The target was polyhydroxyalkanoic acid synthase from Beijerinckiaceae, possibly a single domain of it: MSRSITMSFPHELGIAEAKRRIGERFDLLKREYVDKVGKADIAWVGDTAHLDVSALGQRATAEIEVKAADIRVEVHLPWLLAAMASKVEGLLKSNAQDTLRIGTTKKV

The starting binder was a 116-residue nanobody: QVQLVESGGGLVQPRGSLRLSCAASGFTSSIWIVSWYRQAPGKEREMVSTILIDDGKTNYSDSVKGRFTISRDNAKNTVYLHMNSLKPEDTAVYYCNAITDYGAPWGQGTQVTVSS

Predicted structure:
Amino acid sequence: MSRSITMSFPHELGIAEAKRRIGERFDLLKREYVDKVGKADIAWVGDTAHLDVSALGQRATAEIEVKAADIRVEVHLPWLLAAMASKVEGLLKSNAQDTLRIGTTKKV
Amino acid sequence: QVQLVESGGGLVQPRGSLRLSCAASGFTSSIWIVSWYRQAPGKEREMVSTILIDDGKTNYSDSVKGRFTISRDNAKNTVYLHMNSLKPEDTAVYYCNAITDYGAPWGQGTQVTVSS
Repeated sequence: MSRSITMSFPHELGIAEAKRRIGERFDLLKREYVDKVGKADIAWVGDTAHLDVSALGQRATAEIEVKAADIRVEVHLPWLLAAMASKVEGLLKSNAQDTLRIGTTKKV
Repeated sequence: QVQLVESGGGLVQPRGSLRLSCAASGFTSSIWIVSWYRQAPGKEREMVSTILIDDGKTNYSDSVKGRFTISRDNAKNTVYLHMNSLKPEDTAVYYCNAITDYGAPWGQGTQVTVSS
């Protein structure tokens, strides 16, 4: 069975800055994990980002809804990767905390 | 963090067999997934096989299903690719890749050549 992960993270950035940082973080993670072996795309519909990642013979998707004071992240893992949900949660938490922190964005 | 070294490549006749090894060192407990990719000259790198470290689930590209088997020796921190019924189109540099808590490092590759 496929698996969905839902997490929320507070922020004080406002919508425009949160969206900018999310785009930058996406580019860094794409370069670190995906670029030589697959495809990753981000597309904005209003204040919601739709992420589509194909690698490892698998496809994962995510939605990131940016609101004034928090973001909601939902990740859809294919069946093969469902057992990795806790590791994915850890990676999301770390990256969200770094991305949404006031001040200097942590580099990968 | 994690270093990967491939070995076992070489020249083999069609319908022959070969076993590749991907030995991991460093922070090996951080590894989630190990995959084999291959790249022929002038072509894009393509996925061959994947194994999830925690539960042992595997996946294969359609071009190798039924011929290749991925496995892991937990004691040696090594992942194998057992290649059977080899064809000239399997000729490529084979790379291993690991998805880890800290990034996705690559090995340097090992050449497999299947004579025509």

The site combined the target's helical residues Glu32, Tyr33, Ala83, Met84, Lys87 and Leu91, strand residue Gln58, and loop residues Lys36, Val37, Leu56, Gly57, Leu80 and Leu81. Initially, the binder's CDR1 and CDR2 faced the largely hydrophobic surface around Leu56, Leu80 and Met84, CDR3 met target Tyr33, and the framework covered target Lys36 and Val37. Numbering runs sequentially along each chain and follows no antibody scheme. All structures and binding outcomes were computed, and none was measured. Each variant was built on, and compared with, the best design so far, called the reference.

L52Y+G103D+A104V underperformed the starting design by a wide margin in silico. In CDR2, Leu52 had rested on target Leu80 and Met84, while in CDR3 the Gly103 backbone had hydrogen-bonded to target Tyr33 and Ala104 had lain against it. All three side chains grew, so crowding was conceivable, but the variant could not be placed reliably and the cause remained open.

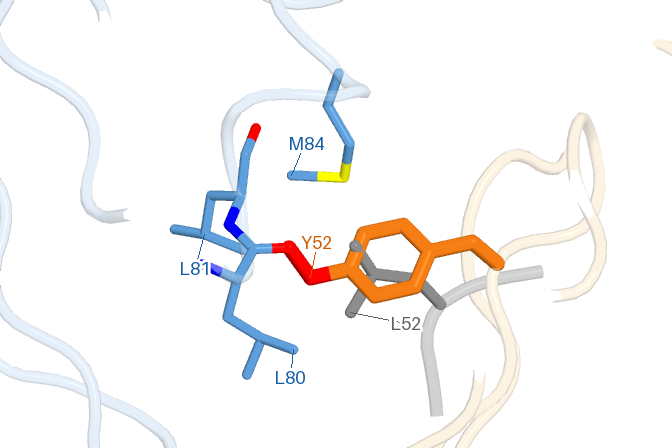
L52Y is shown near target Leu80, Leu81 and Met84, with the old side chain gray, the new one orange and target residues blue. Only one of the repeated predictions is pictured each time, with dashes for its possible hydrogen bonds; only those that persist from model to model count as bonds in the text.

D101E+Y102R, in CDR3, was predicted to be beneficial and became the reference. Asp101 had only grazed target Tyr33, whereas Glu101 formed a backbone hydrogen bond to it. Arg102, like the tyrosine it replaced, made marginal contact with target Glu32 and Tyr33, and binder Ile33 gained contact with target Met84. The loop may have settled better, although neither mutation could be credited alone.

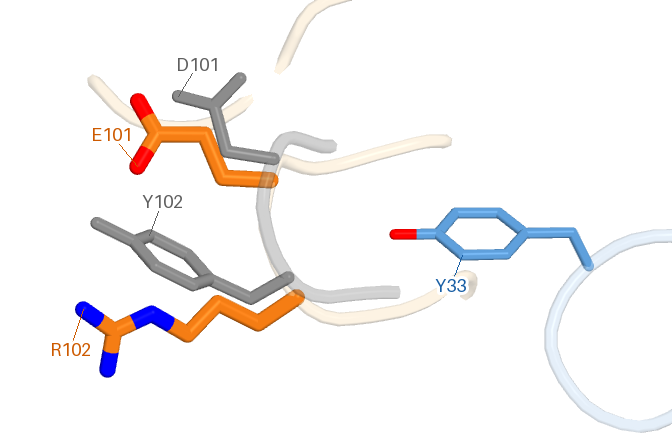
D101E+Y102R is shown with target Tyr33.

N59Y was inferior by the score. The CDR2 tyrosine lay against target Leu80, as the asparagine had, but binder Ile33 lost target Leu56, and binder Lys57 lost target Trp79 and Leu80. The larger ring apparently disturbed its neighbours without finding a new partner.

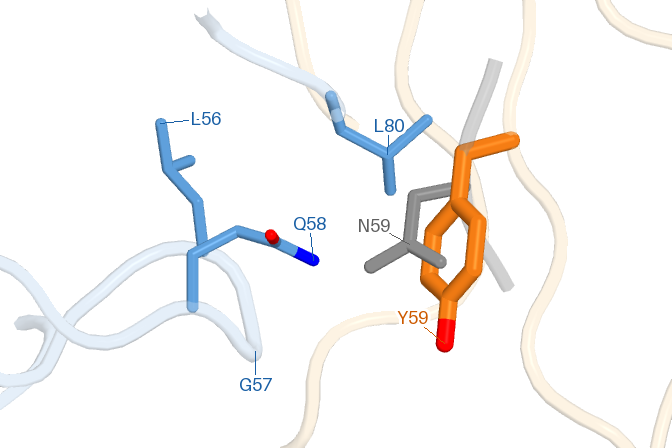
N59Y is shown with target Leu56, Gly57, Gln58 and Leu80.

T50F, also in CDR2, outperformed the reference in silico and replaced it. Thr50 had scarcely reached target Leu56 and Leu80, whereas Phe50 nestled against Leu56, Gln58, Leu80 and Leu81. Binder Leu52 lost target Leu80, and Lys57 lost its close contacts with target Trp79 and Leu80. Filling the space among the leucines with a large nonpolar ring probably outweighed those losses.

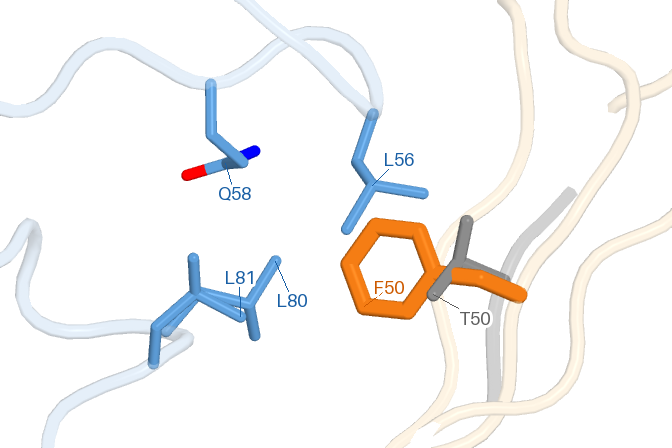
T50F is shown with target Leu56, Gln58, Leu80 and Leu81.

W32E+R102Y+A104L was far less likely to bind, by the model, and gave no dependable binding geometry. In the reference, Trp32 of CDR1 covered target Met84, Lys87 and Leu91, Arg102 now made a backbone hydrogen bond to target Tyr33, and Ala104 sat against the same tyrosine. Replacing a broad indole with a charged glutamate plausibly sacrificed hydrophobic contact, though the CDR3 mutations may also have contributed.

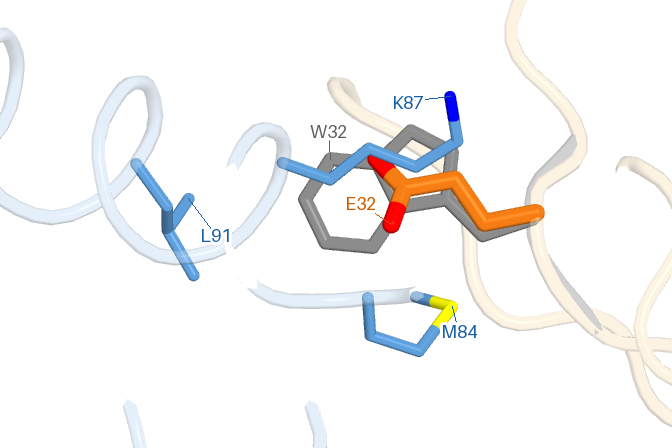
W32E is shown with target Met84, Lys87 and Leu91, with the variant superimposed on the earlier design's pose.

S35A+K57I+E101D was superior by the score and was carried forward. In CDR2, Ile57 made firm contact with target Leu80, which the lysine had been only brushing. Ala35 in CDR1 stayed at the fringe of target Leu56, as the serine had, and the restored Asp101 kept the backbone hydrogen bond to target Tyr33. A branched hydrocarbon suits a leucine neighbour, making K57I a plausible source of the gain, but it was not tested alone.

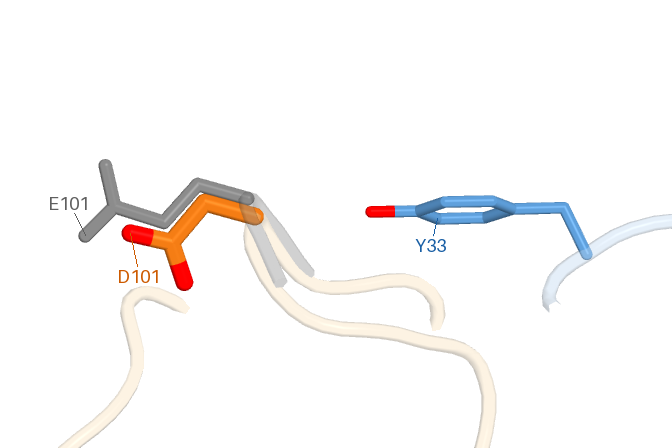
E101D is shown with target Tyr33.

V34M+L52Y was predicted to be deleterious. Binder position 34 had no persistent target contact with either side chain. Tyr52 kept the leucine's contact with target Met84, reached Ala83 and hydrogen-bonded to the Leu80 backbone. Binder Tyr37 and Ala104 also gained hydrogen bonds to the backbones of target Leu56 and Glu32, respectively, while Phe50 lost target Gln58. The added contacts did not explain the decline.

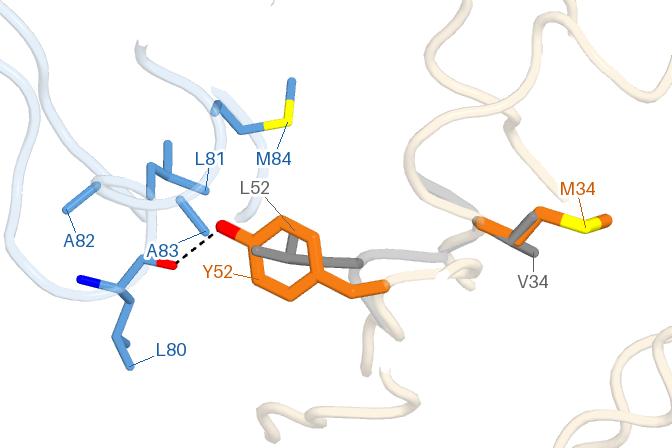
V34M+L52Y is shown with target Leu80, Leu81, Ala82, Ala83 and Met84.

G103Y was predicted to be neutral and was not retained. Tyrosine made the same backbone hydrogen bond to target Tyr33 as glycine, and its ring found no partner. This CDR3 position seemed to contribute through its main chain and to tolerate bulk.

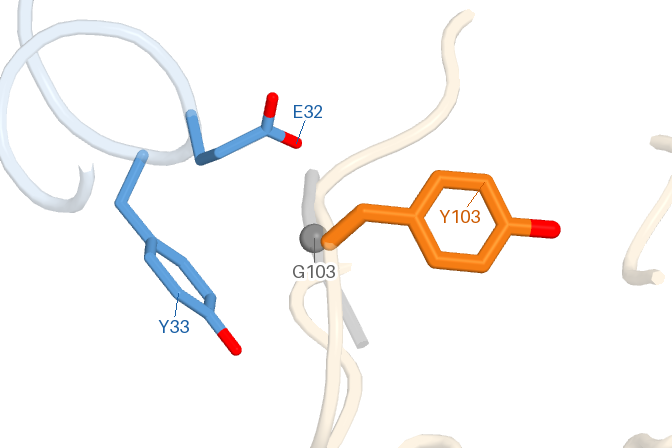
G103Y is shown with target Glu32 and Tyr33.

I33L+L52Y was markedly inferior by the score, and its position on the target was uncertain. In the reference, Ile33 of CDR1 bridged target Leu56 and Met84, and Leu52 also touched Met84. Because Tyr52 had been accommodated alongside V34M, the altered branching at binder position 33 was a suspect, as was changing two neighbours of Met84 at once.

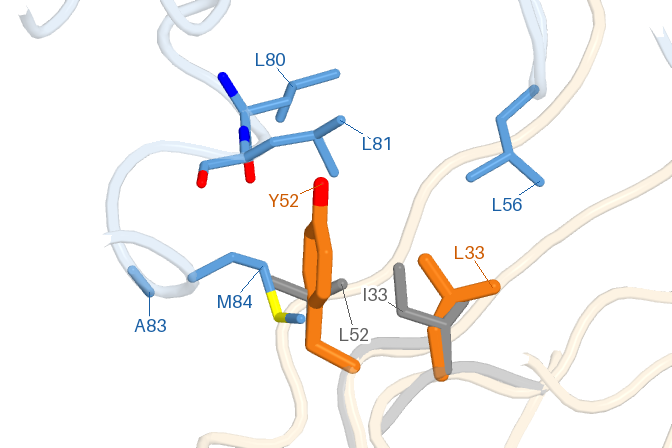
I33L+L52Y is shown with target Leu56, Leu80, Leu81, Ala83 and Met84, with the variant superimposed on the earlier design's pose.

F50Y+D54S+T58N, all in CDR2, underperformed severely in silico, and the binder shifted. Tyr50 hydrogen-bonded to the target Leu80 backbone and touched Leu80, Leu81 and Met84, but left Leu56 and Gln58. Ser54 gave up the salt bridge from Asp54 to target Lys87, and binder position 58 remained peripheral. Binder Tyr37 moved from target Val37 to Leu56, Met47 gained target Leu80 and Leu52 gained target Lys87, while Trp32 lost target Met84 and Ile99 lost target Tyr33. Either the hydroxyl among the leucines or the missing charge could have prompted the rearrangement.

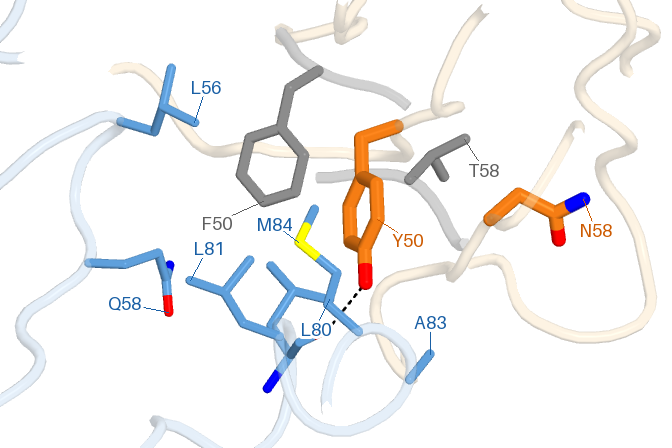
F50Y+T58N is shown with target Leu56, Gln58, Leu80, Leu81, Ala83 and Met84.

F50T+A104T was predicted to be strongly deleterious. Thr50 retained only target Leu56 among the phenylalanine's partners. Thr104 still met target Tyr33, but binder Ile99 and Thr100 lost their interactions with it, and binder Tyr37 lost target Val37. The result agreed with the earlier gain from T50F, although a bulkier residue at 104 may also have unsettled CDR3.

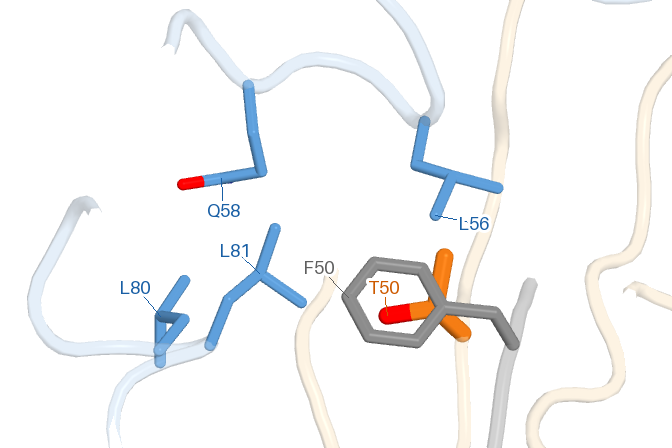
F50T is shown with target Leu56, Gln58, Leu80 and Leu81.

I33L+D101L+R102V was much less likely to bind, by the model, and yielded no trustworthy complex. The mutations altered the binder residue spanning target Leu56 and Met84, and made two charged CDR3 residues hydrophobic, both of which had bonded to target Tyr33 through their backbones. The effects at the two regions could not be separated.

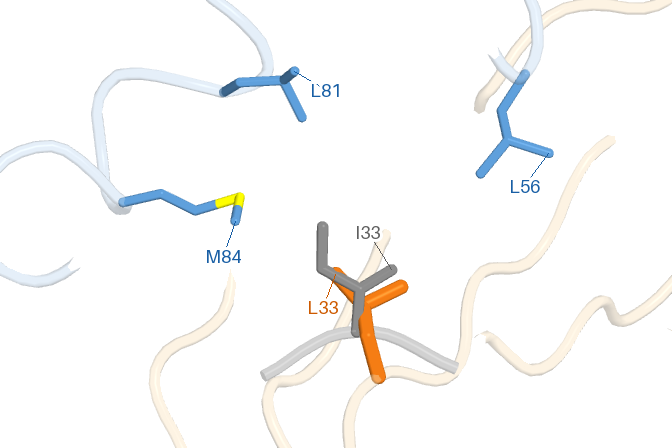
I33L is shown with target Leu56, Leu81 and Met84.

I57Y+N97L+D101G underperformed in silico. Tyr57 preserved contact with target Leu80, Gly101 preserved the backbone hydrogen bond to target Tyr33, and Leu97 in CDR3 reached target Val37, which the asparagine had not. Ala104 gained a main-chain hydrogen bond with target Glu32, but Phe50 lost target Gln58 and Asn59 lost target Leu80. Looser CDR2 packing or a more flexible CDR3 may have offset the additions.

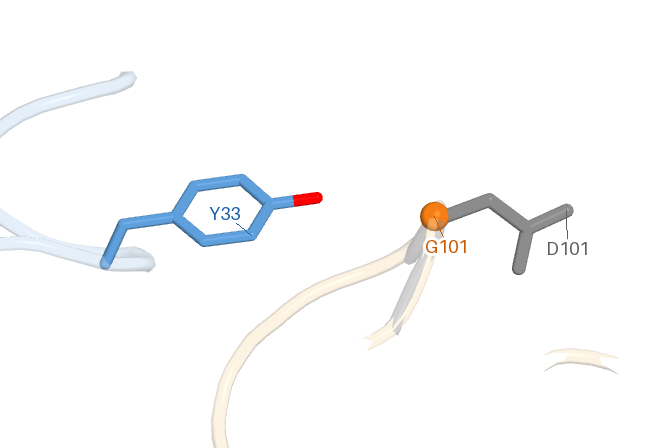
D101G is shown with target Tyr33.

I33N+D101K was far inferior by the score and could not be positioned with confidence. A polar amide replaced the isoleucine between target Leu56 and Met84, and the charge was reversed at a CDR3 position bonded to target Tyr33. Asparagine would be expected to suit those nonpolar neighbours poorly, but its effect was not isolated.

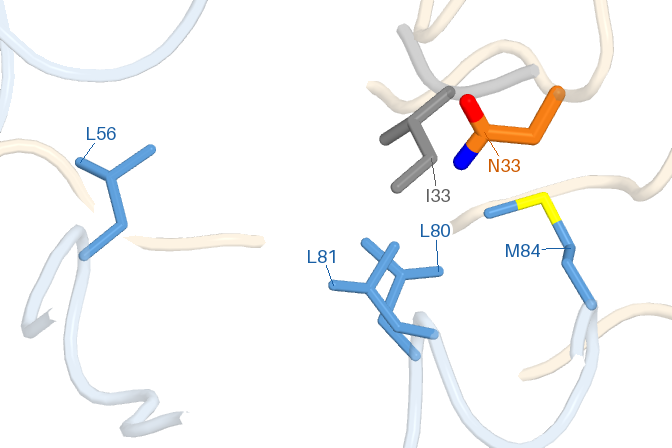
I33N is shown with target Leu56, Leu80, Leu81 and Met84.

I57T+T100S+D101V was also predicted to be highly deleterious, with no reliable placement. It made the binder's contact with target Leu80 smaller and more polar, and changed two residues whose backbones bonded to target Tyr33. Side chains can influence loop shape, so those bonds may have suffered indirectly, but this could not be established.

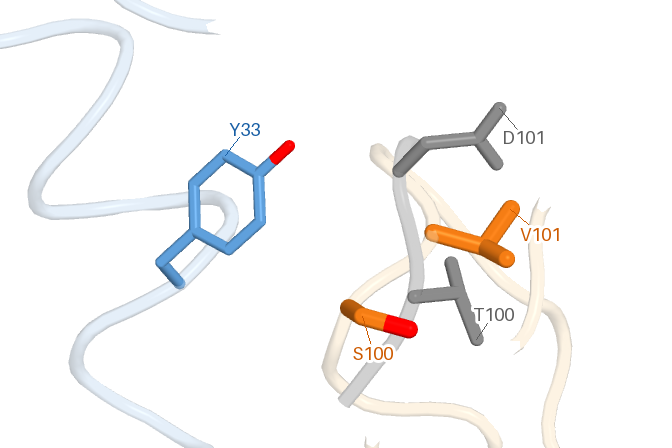
T100S+D101V is shown with target Tyr33.

L52Y+I57R was less likely to bind, by the model. Tyr52 again bonded to the target Leu80 backbone and touched Ala83, but lost Met84, while Arg57 left Leu80 and merely skimmed Ala83. The extra hydrogen bonds from binder Tyr37 and Ala104 reappeared, and framework Arg45 reached target Lys36. However, Phe50 lost target Gln58 and Asn59 lost target Leu80, suggesting that the new interactions did not compensate for weaker CDR2 packing.

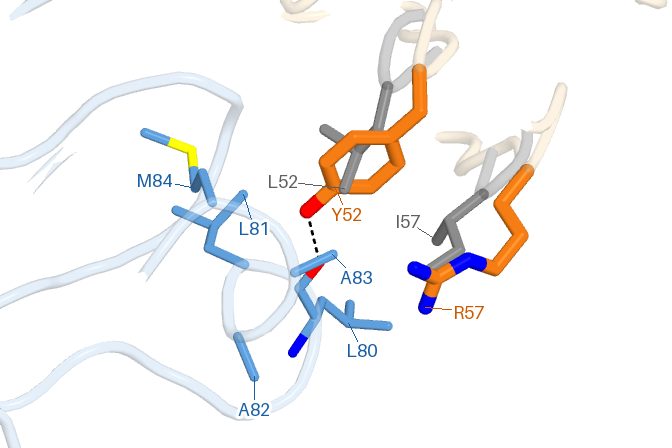
L52Y+I57R is shown with target Leu80, Leu81, Ala82, Ala83 and Met84.

F50L+I57W fell far below the reference in silico. Leu50 reached only target Leu56, and although Trp57 kept target Leu80, binder Met47 and Asn59 lost target Leu56 and Leu80, respectively. Hydrophobicity alone seemed insufficient at position 50, and extra bulk at 57 did not make up for the missing ring.

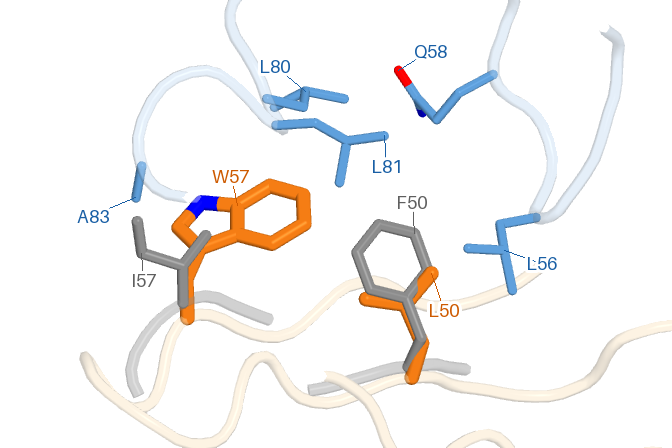
F50L+I57W is shown with target Leu56, Gln58, Leu80, Leu81 and Ala83.

The best design carried S35A+T50F+K57I+Y102R, with position 101 returned to aspartate. It was far superior to the starting design by the score, and its interface was predicted with confidence.

Its sequence was: QVQLVESGGGLVQPRGSLRLSCAASGFTSSIWIVAWYRQAPGKEREMVSFILIDDGITNYSDSVKGRFTISRDNAKNTVYLHMNSLKPEDTAVYYCNAITDRGAPWGQGTQVTVSS

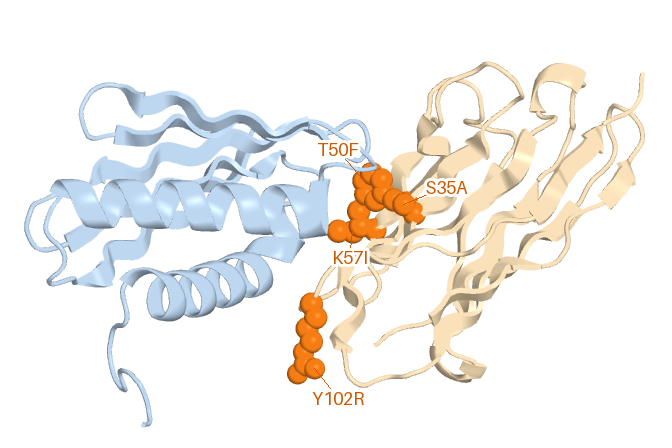
The final complex is shown with the target pale blue, the binder pale orange and side chains differing from the start as orange spheres.

Overall, the predictions favored close nonpolar packing against the target's leucines and Met84. The clearest evidence was for phenylalanine at binder position 50, reaching target Leu56, Gln58, Leu80 and Leu81. Around it, the preferred design had Ile33 between target Leu56 and Met84, Leu52 on Met84, Ile57 and a compact Asn59 on Leu80, and Trp32 across Met84, Lys87 and Leu91. Binder Asp54 supplied a negative charge opposite target Lys87. In CDR3, backbone hydrogen bonds from positions 100 to 103 held target Tyr33, flanked by Ile99 and a small Ala104, while framework Tyr37, Met47 and Trp106 covered target Lys36, Val37 and Leu56.

The predictions disfavored smaller or hydroxyl-bearing residues at binder position 50, tyrosine at 52 or 59, and replacement of Trp32 or Ile33. Apart from T50F and N59Y, these preferences rested on combined mutations and remained tentative. Extra hydrogen bonds brought no predicted benefit in variants that also gave up existing CDR2 packing.